Designing an antibody Fv against a Promicromonospora helix-turn-helix protein

The binder covers a mostly helical surface where charged side chains lie among hydrophobic ones, together with a loop near the N-terminus. The target is a helix-turn-helix protein from Promicromonospora, or possibly one domain of it. Every structure and binding outcome here is computed, and none is measured.

Target sequence: MSDGQLRRMTGSEVWCAREALGLERSDLGRLLGNRAEIVRDWERGKLNVPFRVREQMDELEAITAKEVERLTADLRQMPQPVVVVYSDKEPQPPAVARFGVRWWRTVAARAAGNVPGTRIGTTSEIDSIGHES

Starting Fv: VH: QVQLQESGAEVMKPGASVKISCKATGYTLTSYIIEWVKQRPGHGLEWIGEIYPADGETYYNEKFKGKATFTADTSSNTAYMQLSSLTSEDSAVYYCARGRSFIDYWGQGTTLTVSS VL: DIELTQSPATLSVTPGDSVSLSCRASQSVLPLLHWYQQKSHESPRLLIKYANKLESGIPSRFSGSGSGTDFTLSINSVETEDFGMYFCQQTLILPFTFGGGTKLEIK

Predicted complex (target, then binder):
Amino acid sequence: MSDGQLRRMTGSEVWCAREALGLERSDLGRLLGNRAEIVRDWERGKLNVPFRVREQMDELEAITAKEVERLTADLRQMPQPVVVVYSDKEPQPPAVARFGVRWWRTVAARAAGNVPGTRIGTTSEIDSIGHES
Amino acid sequence: QVQLQESGAEVMKPGASVKISCKATGYTLTSYIIEWVKQRPGHGLEWIGEIYPADGETYYNEKFKGKATFTADTSSNTAYMQLSSLTSEDSAVYYCARGRSFIDYWGQGTTLTVSS
Amino acid sequence: DIELTQSPATLSVTPGDSVSLSCRASQSVLPLLHWYQQKSHESPRLLIKYANKLESGIPSRFSGSGSGTDFTLSINSVETEDFGMYFCQQTLILPFTFGGGTKLEIK
């Protein structure tokens, strides 16, 4: 089977993939070693998307899918499944700090969709629920 | 049978220019990125930059801007790197290499010696 | 520039030993870290891509692990053909960079 020609992502493909991952332009820029305005210019068609970005975006999706899979498995083992999410103003686990709080909400939402009855909340919200239960 | 065949060793004088060729066989040049890497004893491996033969776009390590120039000739399935204004610091082994992210095939290397 | 620090600089072993080589990045490179072997008078050869994916045709005694900033190449039961230099490379942030290498030599 032929490999075919090497093909760039379109700006729209980058934009859709970034939004599906829950990454801000600044988060994607930081993760890929580019300024946010470079990501914007890719998405708006002002700059060609480098050929390498397709593989980088595919790898980010693979990391995200693996994290969703791991979180789904953890939630299935919990009698009362719950996921903690974070604001920018509070301490975050290393993975959340690395990829961003919006990315983590995307992971949480996907995993909760896999495990009916899962509750999502901040630490204080979850503490309040636990006291009432 | 993917192979990258580089041009032979060169001995050059300071101030000259040299053009190293990298002929690809076993695949179509436009299907991959061509990377250029410098290796000197004591300085390890340095990424010079890359060319996307499919559209001719190039990216250079800032250290090599103005020093290295990449081109590709898709009709001969060959990539080129020109080094200009040679100095003794340019004496090294130069590799061309193929990849899309990681490098899966390397040329045999071209030894460049710059001496007065 | 992302600095990749490999340790140890030299590792002397007897064939049959199991070894681990370290590569530490100055900032996160995700799993966009690759390992190459270079034997004396040869070009580098790809061993591991994306931190832990074995390249086709590479013996299963080689494996990779790690993410973010800390990466390890492991060789289970070193064979005489494994002696040489090992380099890590990051391909996340321009300019791409290589580690300084680890020399694996016979004791």

HC and LC mark the binder's heavy and light chains, and unmarked residues belong to the target. Numbering is sequential along each chain.

At the start, the heavy chain meets D3, L6 and R8 in the N-terminal loop, along with P50, F51, R52 and E55. The light chain lies along the helix from R52 to I63 and also reaches L32, G33 and F99. Each candidate is made from the baseline, the best design so far, and compared with it.

1. LC L92→F, in CDR-L3, gives a far poorer predicted binder. The leucine rests against target L32 and hydrogen-bonds to Q56 through its backbone. With phenylalanine, the complex has no reliable pose. A bulky, wholly nonpolar ring may fit badly beside Q56. The starting design remains the baseline.

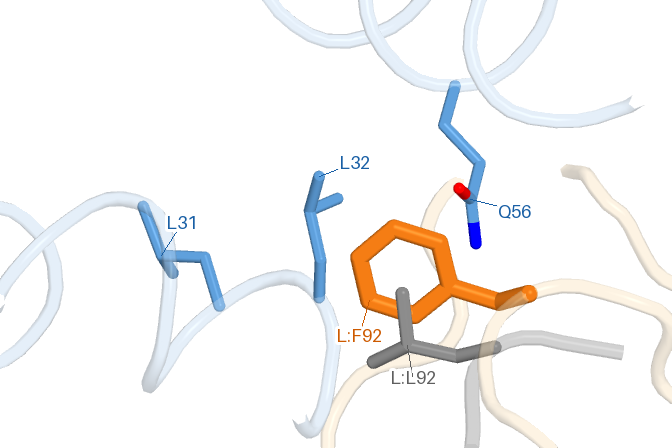
LC L92→F beside target L31, L32 and Q56, with the old side chain gray, the new one orange and target residues blue. In every panel, a dashed line is a polar contact in that particular model; some don't hold up in repeat predictions, and the text doesn't count them.

2. With LC V29→K and LC I93→Y, the candidate is a poorer predicted binder. LC V29 in CDR-L1 has no consistent target contact, while LC I93 in CDR-L3 sits against G33. The new complex is too uncertain to interpret. Either the added charge or the larger ring could be responsible, and both are dropped.

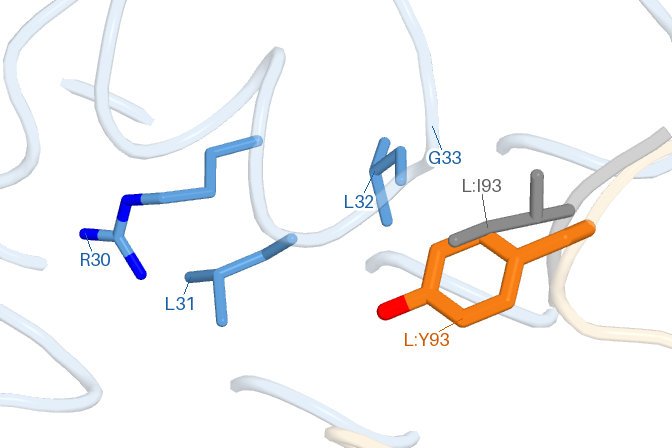
LC I93→Y near target R30, L31, L32 and G33.

3. HC R100→D and HC S101→K, neighbors in CDR-H3, make a much poorer predicted binder. The arginine lies against L6, and the serine touches E55 and forms backbone hydrogen bonds with R52 and E55. No dependable pose emerges afterward. Aspartate may be too short to cover L6, and lysine may crowd the helix. Neither stays.

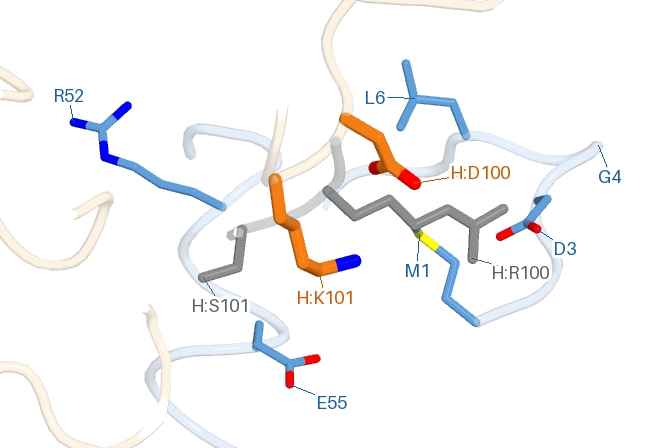
HC R100→D and HC S101→K with target D3, G4, L6, R52 and E55.

4. Pairing LC P31→I with LC F96→H yields a far poorer predicted binder. The CDR-L1 proline touches E59 and I63, and the CDR-L3 phenylalanine lies against R52. The candidate cannot be placed with confidence. Losing proline's rigidity or the broad ring beside the arginine could each matter. The baseline stands.

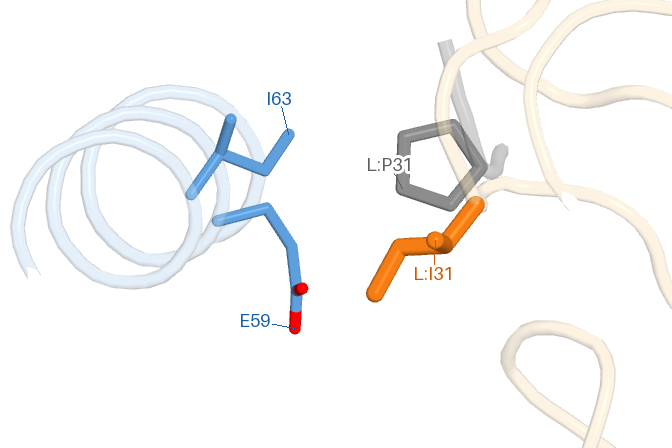
LC P31→I beside target E59 and I63.

5. The candidate carrying HC R100→S and LC F96→V is a much poorer predicted binder. Both replacements shorten side chains that touch the target, at L6 and R52 respectively, and the pose becomes uncertain. Lost packing is a plausible cause, though it cannot be assigned to one site. Both are discarded.

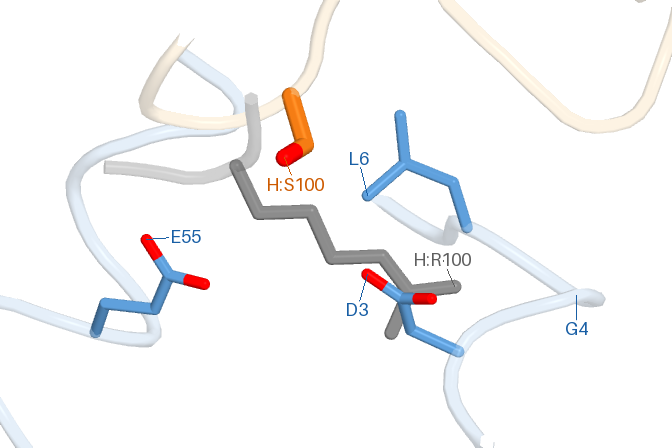
HC R100→S near target D3, G4, L6 and E55.

6. LC L30→V alone produces a far poorer predicted binder. This CDR-L1 leucine reaches a hydrophobic patch formed by L60, I63 and F99, and with valine no trustworthy pose is found. Valine is also nonpolar but is shorter and branches nearer the backbone, which suggests that reach and shape matter here. Leucine stays.

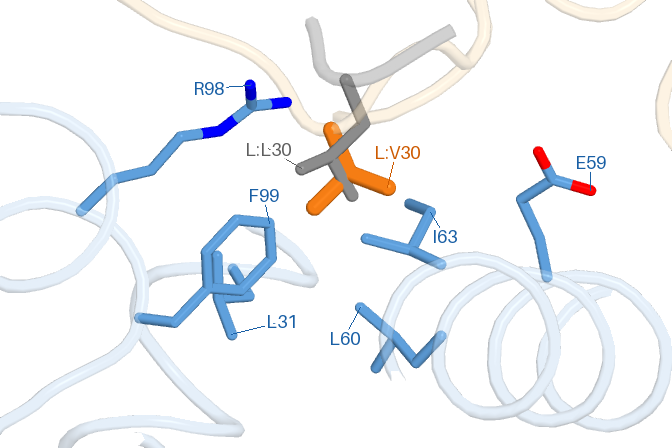
LC L30→V facing target L60, I63 and F99.

7. HC I33→W, in CDR-H1, makes the Fv a much poorer predicted binder. Isoleucine sits against R52, which also forms salt bridges with HC E35 and HC E50. The tryptophan candidate has no well-defined placement, perhaps because its large ring crowds this arrangement. It is set aside.

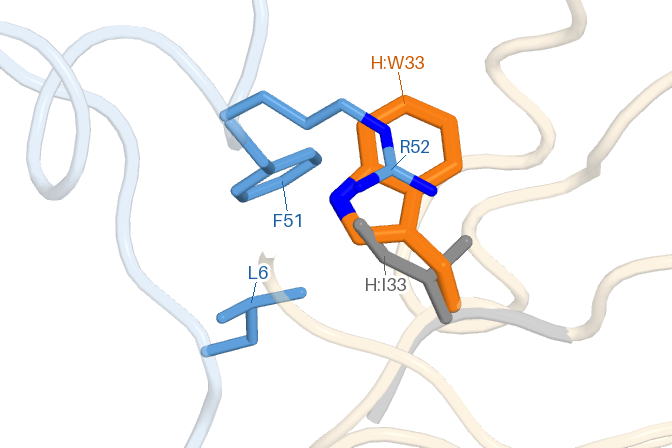
HC I33→W laid onto the baseline pose, with target L6, F51 and R52.

8. HC S31→R together with LC P31→T gives a better predicted binder. In CDR-H1, the serine only grazes G4 and L6, whereas the longer arginine hydrogen-bonds to the backbone of D3. In CDR-L1, threonine keeps proline's contact with E59 and adds a hydrogen bond to it, though the I63 contact fades. HC D55 also stops packing against F51. The new hydrogen bonds probably outweigh these losses, but their shares are unknown. This candidate becomes the baseline.

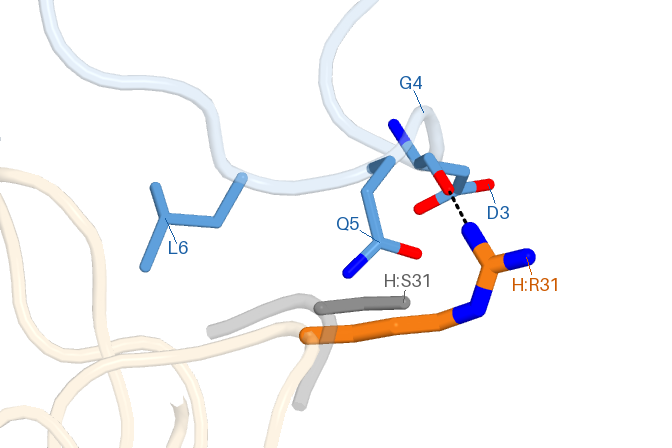
HC S31→R beside target D3, G4, Q5 and L6.

9. After HC Y52→F, in CDR-H2, the candidate is a far poorer predicted binder. Tyrosine lies against R8, P50 and F51, and phenylalanine leaves the pose unresolved. Only a hydroxyl is removed, and no hydrogen bond from it to the target is evident, so the contacts do not explain the drop. The baseline is unchanged.

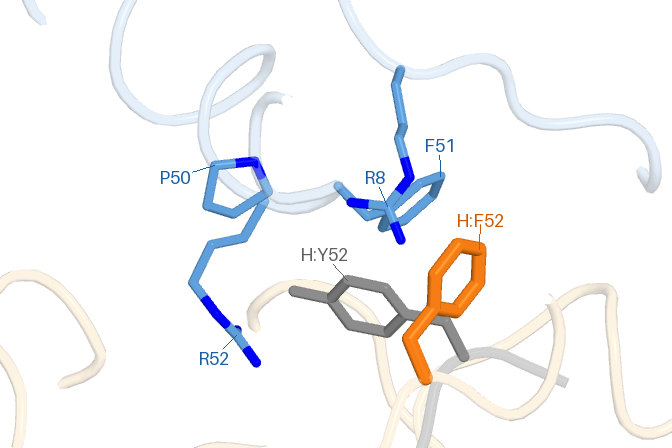
HC Y52→F with target R8, P50, F51 and R52.

10. LC L32→Y and LC L94→Y result in a much poorer predicted binder. The first leucine, in CDR-L1, packs against E59, and the second, in CDR-L3, just brushes R52. With tyrosines there, no convincing complex forms. One or both rings may be too large beside the helix, and neither is kept.

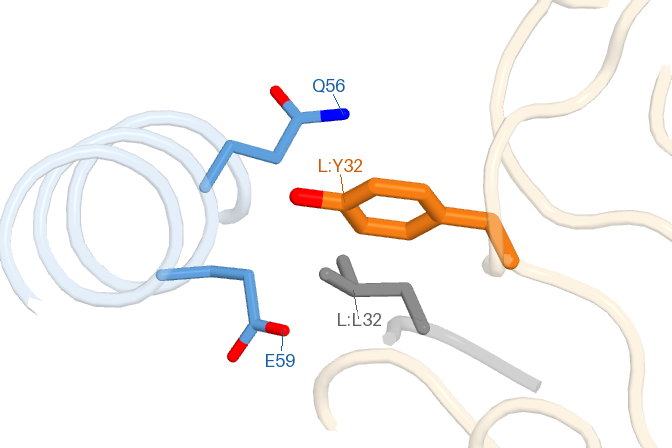
LC L32→Y near target Q56 and E59.

11. LC L92→H gives about as good a predicted binder as the baseline. Histidine preserves leucine's backbone hydrogen bond to Q56, adds side-chain hydrogen bonds to Q56 and the backbone of target L31, and touches target L32. Elsewhere, HC S101 gains contact with E55 and LC L32 with Q56, but HC E50 loses its salt bridge to R52. Gains and losses may cancel. A smaller, polar ring seems tolerated where phenylalanine was not, but leucine is retained.

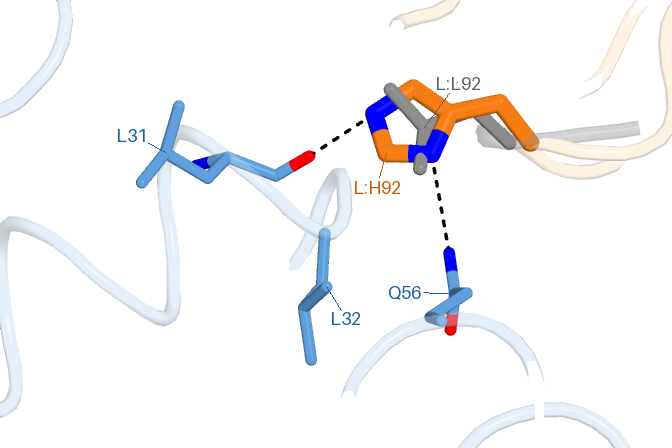
LC L92→H beside target L31, L32 and Q56.

12. Combining HC Y52→R with LC T31→N makes a far poorer predicted binder. The tyrosine contacts R8, P50 and F51, and the threonine hydrogen-bonds to E59. The new pose is unreliable. Arginine could be repelled by R8, or asparagine could miss threonine's bonding geometry. Both replacements are dropped.

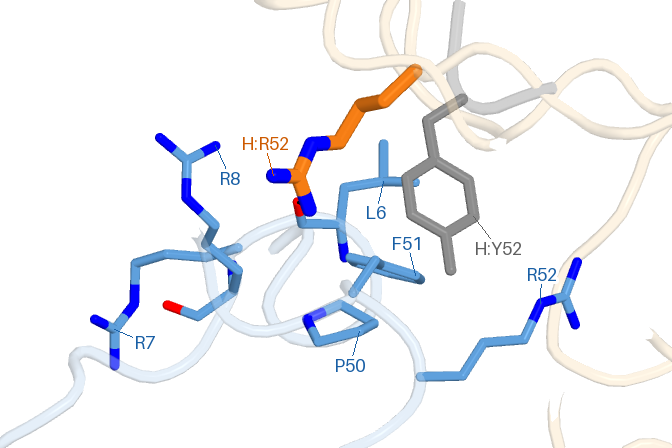
HC Y52→R with target R8, P50, F51 and R52.

13. With HC A54→S and LC S28→D, the candidate is a far better predicted binder. HC position 54, in CDR-H2, only skims F51 before and after. In CDR-L1, serine hardly reaches R98, but aspartate packs against it and forms a salt bridge. That charge pair is the likelier source of the gain, although neither replacement is tested alone. Both enter the baseline.

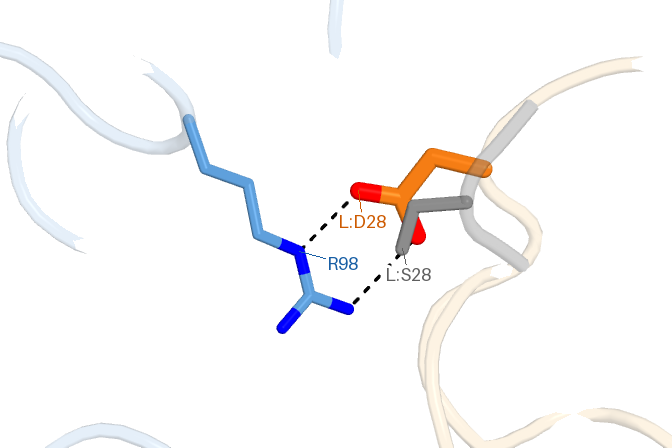
LC S28→D beside target R98.

14. HC Y52→L and HC E57→Y, both in CDR-H2, give a poorer predicted binder. Leucine keeps the F51 contact and trades R8 for L6, while the new tyrosine cannot replace glutamate's salt bridge to R8. HC E35 and HC R100 gain bonds to R52, but hydrogen bonds from HC Y32 to D3 and HC R100 to G4 disappear, and LC D28 loses its packing on R98. A looser hold on the N-terminal loop may explain the decline. The baseline stays.

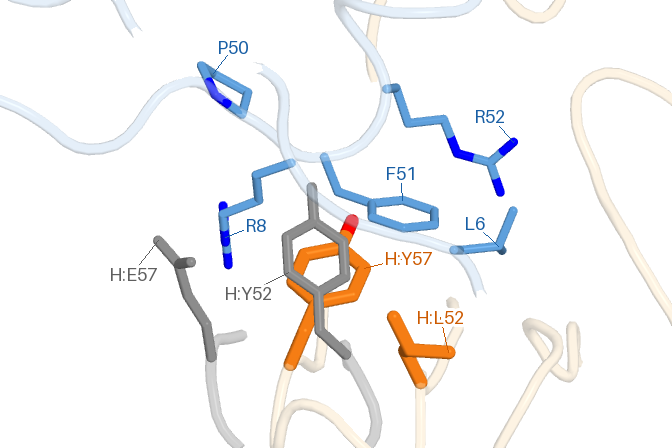
HC Y52→L and HC E57→Y with target L6, R8, P50, F51 and R52.

15. The pair HC Y32→R and HC S101→E also yields a poorer predicted binder. The CDR-H1 tyrosine hydrogen-bonds to D3, whereas arginine merely brushes the loop. Serine lightly touches E55, while glutamate presses against R52 and E55, bringing negative charges together. HC R100 leaves G4 and L6 for a salt bridge with E55, HC Y52 loses R8, and LC S67 gains a hydrogen bond to R98. Repulsion and lost loop contacts probably dominate. Neither replacement is kept.

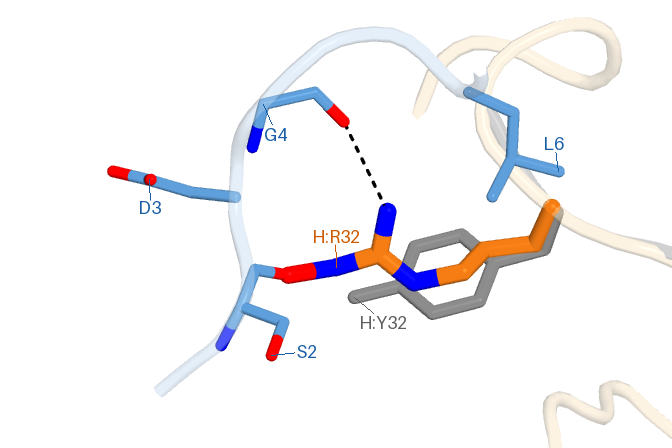
HC Y32→R near target S2, D3, G4 and L6.

16. LC T31→Y makes a poorer predicted binder. Tyrosine packs against I63 but gives up threonine's hydrogen bond to E59. Since this is the only replacement, it suggests that a compact hydroxyl placed next to E59 is worth more than added ring surface. Threonine stays.

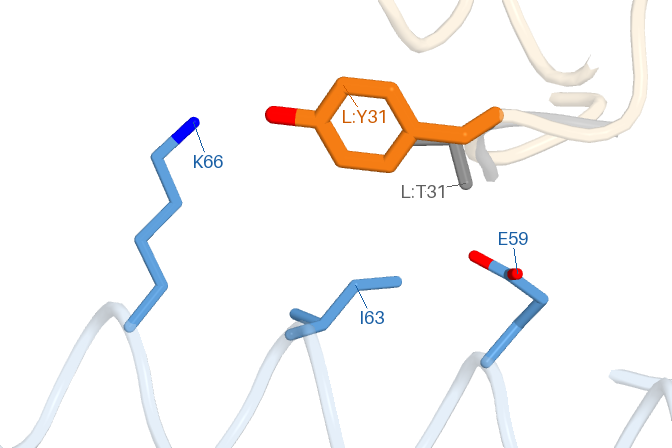
LC T31→Y with target E59, I63 and K66.

17. HC Y52→A gives a better predicted binder. Alanine loses tyrosine's contact with R8 but still touches F51, while HC D55 regains F51 and HC S101 packs against E55. Removing bulk may let the heavy chain settle closer. This fits the poorer candidates with phenylalanine, arginine or leucine here, although the last two carried second replacements and size cannot explain why tyrosine outperforms phenylalanine. Alanine is carried forward.

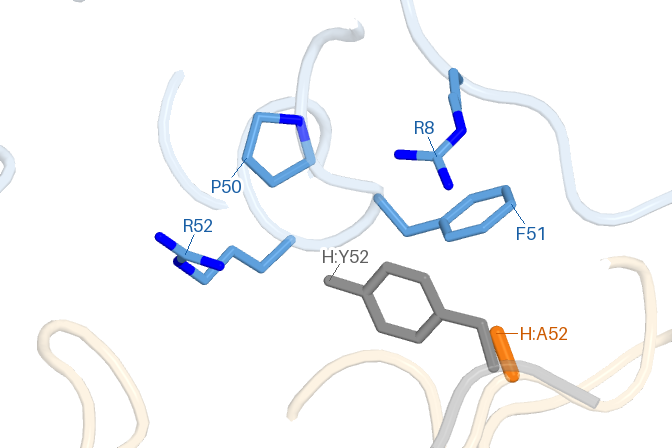
HC Y52→A with target R8, P50, F51 and R52.

The best design overall carries HC S31→R, HC Y52→A, HC A54→S, LC S28→D and LC P31→T. It is a far better predicted binder than the start, and its interface is modelled with confidence.

Final Fv: VH: QVQLQESGAEVMKPGASVKISCKATGYTLTRYIIEWVKQRPGHGLEWIGEIAPSDGETYYNEKFKGKATFTADTSSNTAYMQLSSLTSEDSAVYYCARGRSFIDYWGQGTTLTVSS VL: DIELTQSPATLSVTPGDSVSLSCRASQDVLTLLHWYQQKSHESPRLLIKYANKLESGIPSRFSGSGSGTDFTLSINSVETEDFGMYFCQQTLILPFTFGGGTKLEIK

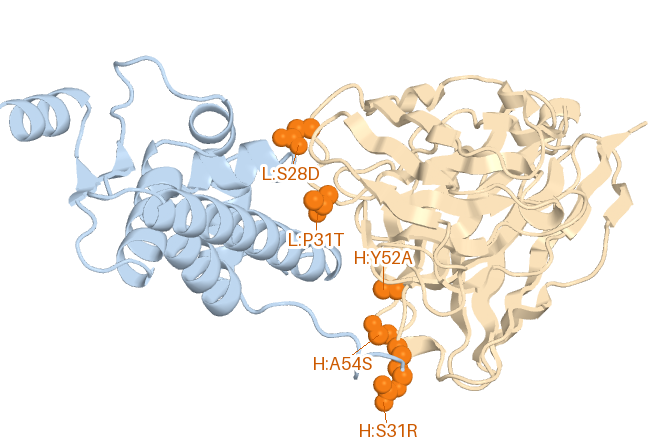
The final complex, with the target pale blue, the binder pale orange and side chains that differ from the start as orange spheres.

The predictions favor a light chain with leucine at LC 30 against L60, I63 and F99, an acid at LC 28 for R98, and threonine at LC 31 for E59. LC Y50 hydrogen-bonds to E55, and leucine or histidine at LC 92 suits Q56. In the heavy chain, they favor long arginines at HC 31 and HC 100 to reach the backbone of D3 and G4, acids at HC 55 and HC 57 for R8, and isoleucine at HC 33 and alanine at HC 52 against F51.

They disfavor shortening LC L30 and placing large rings at HC 33, LC 31 or LC 92. With less certainty, because the evidence comes from paired replacements, they also argue against charged residues at HC 101, tyrosines at LC 32, LC 93 or LC 94, and giving up HC Y32, HC E57, HC R100 or LC F96.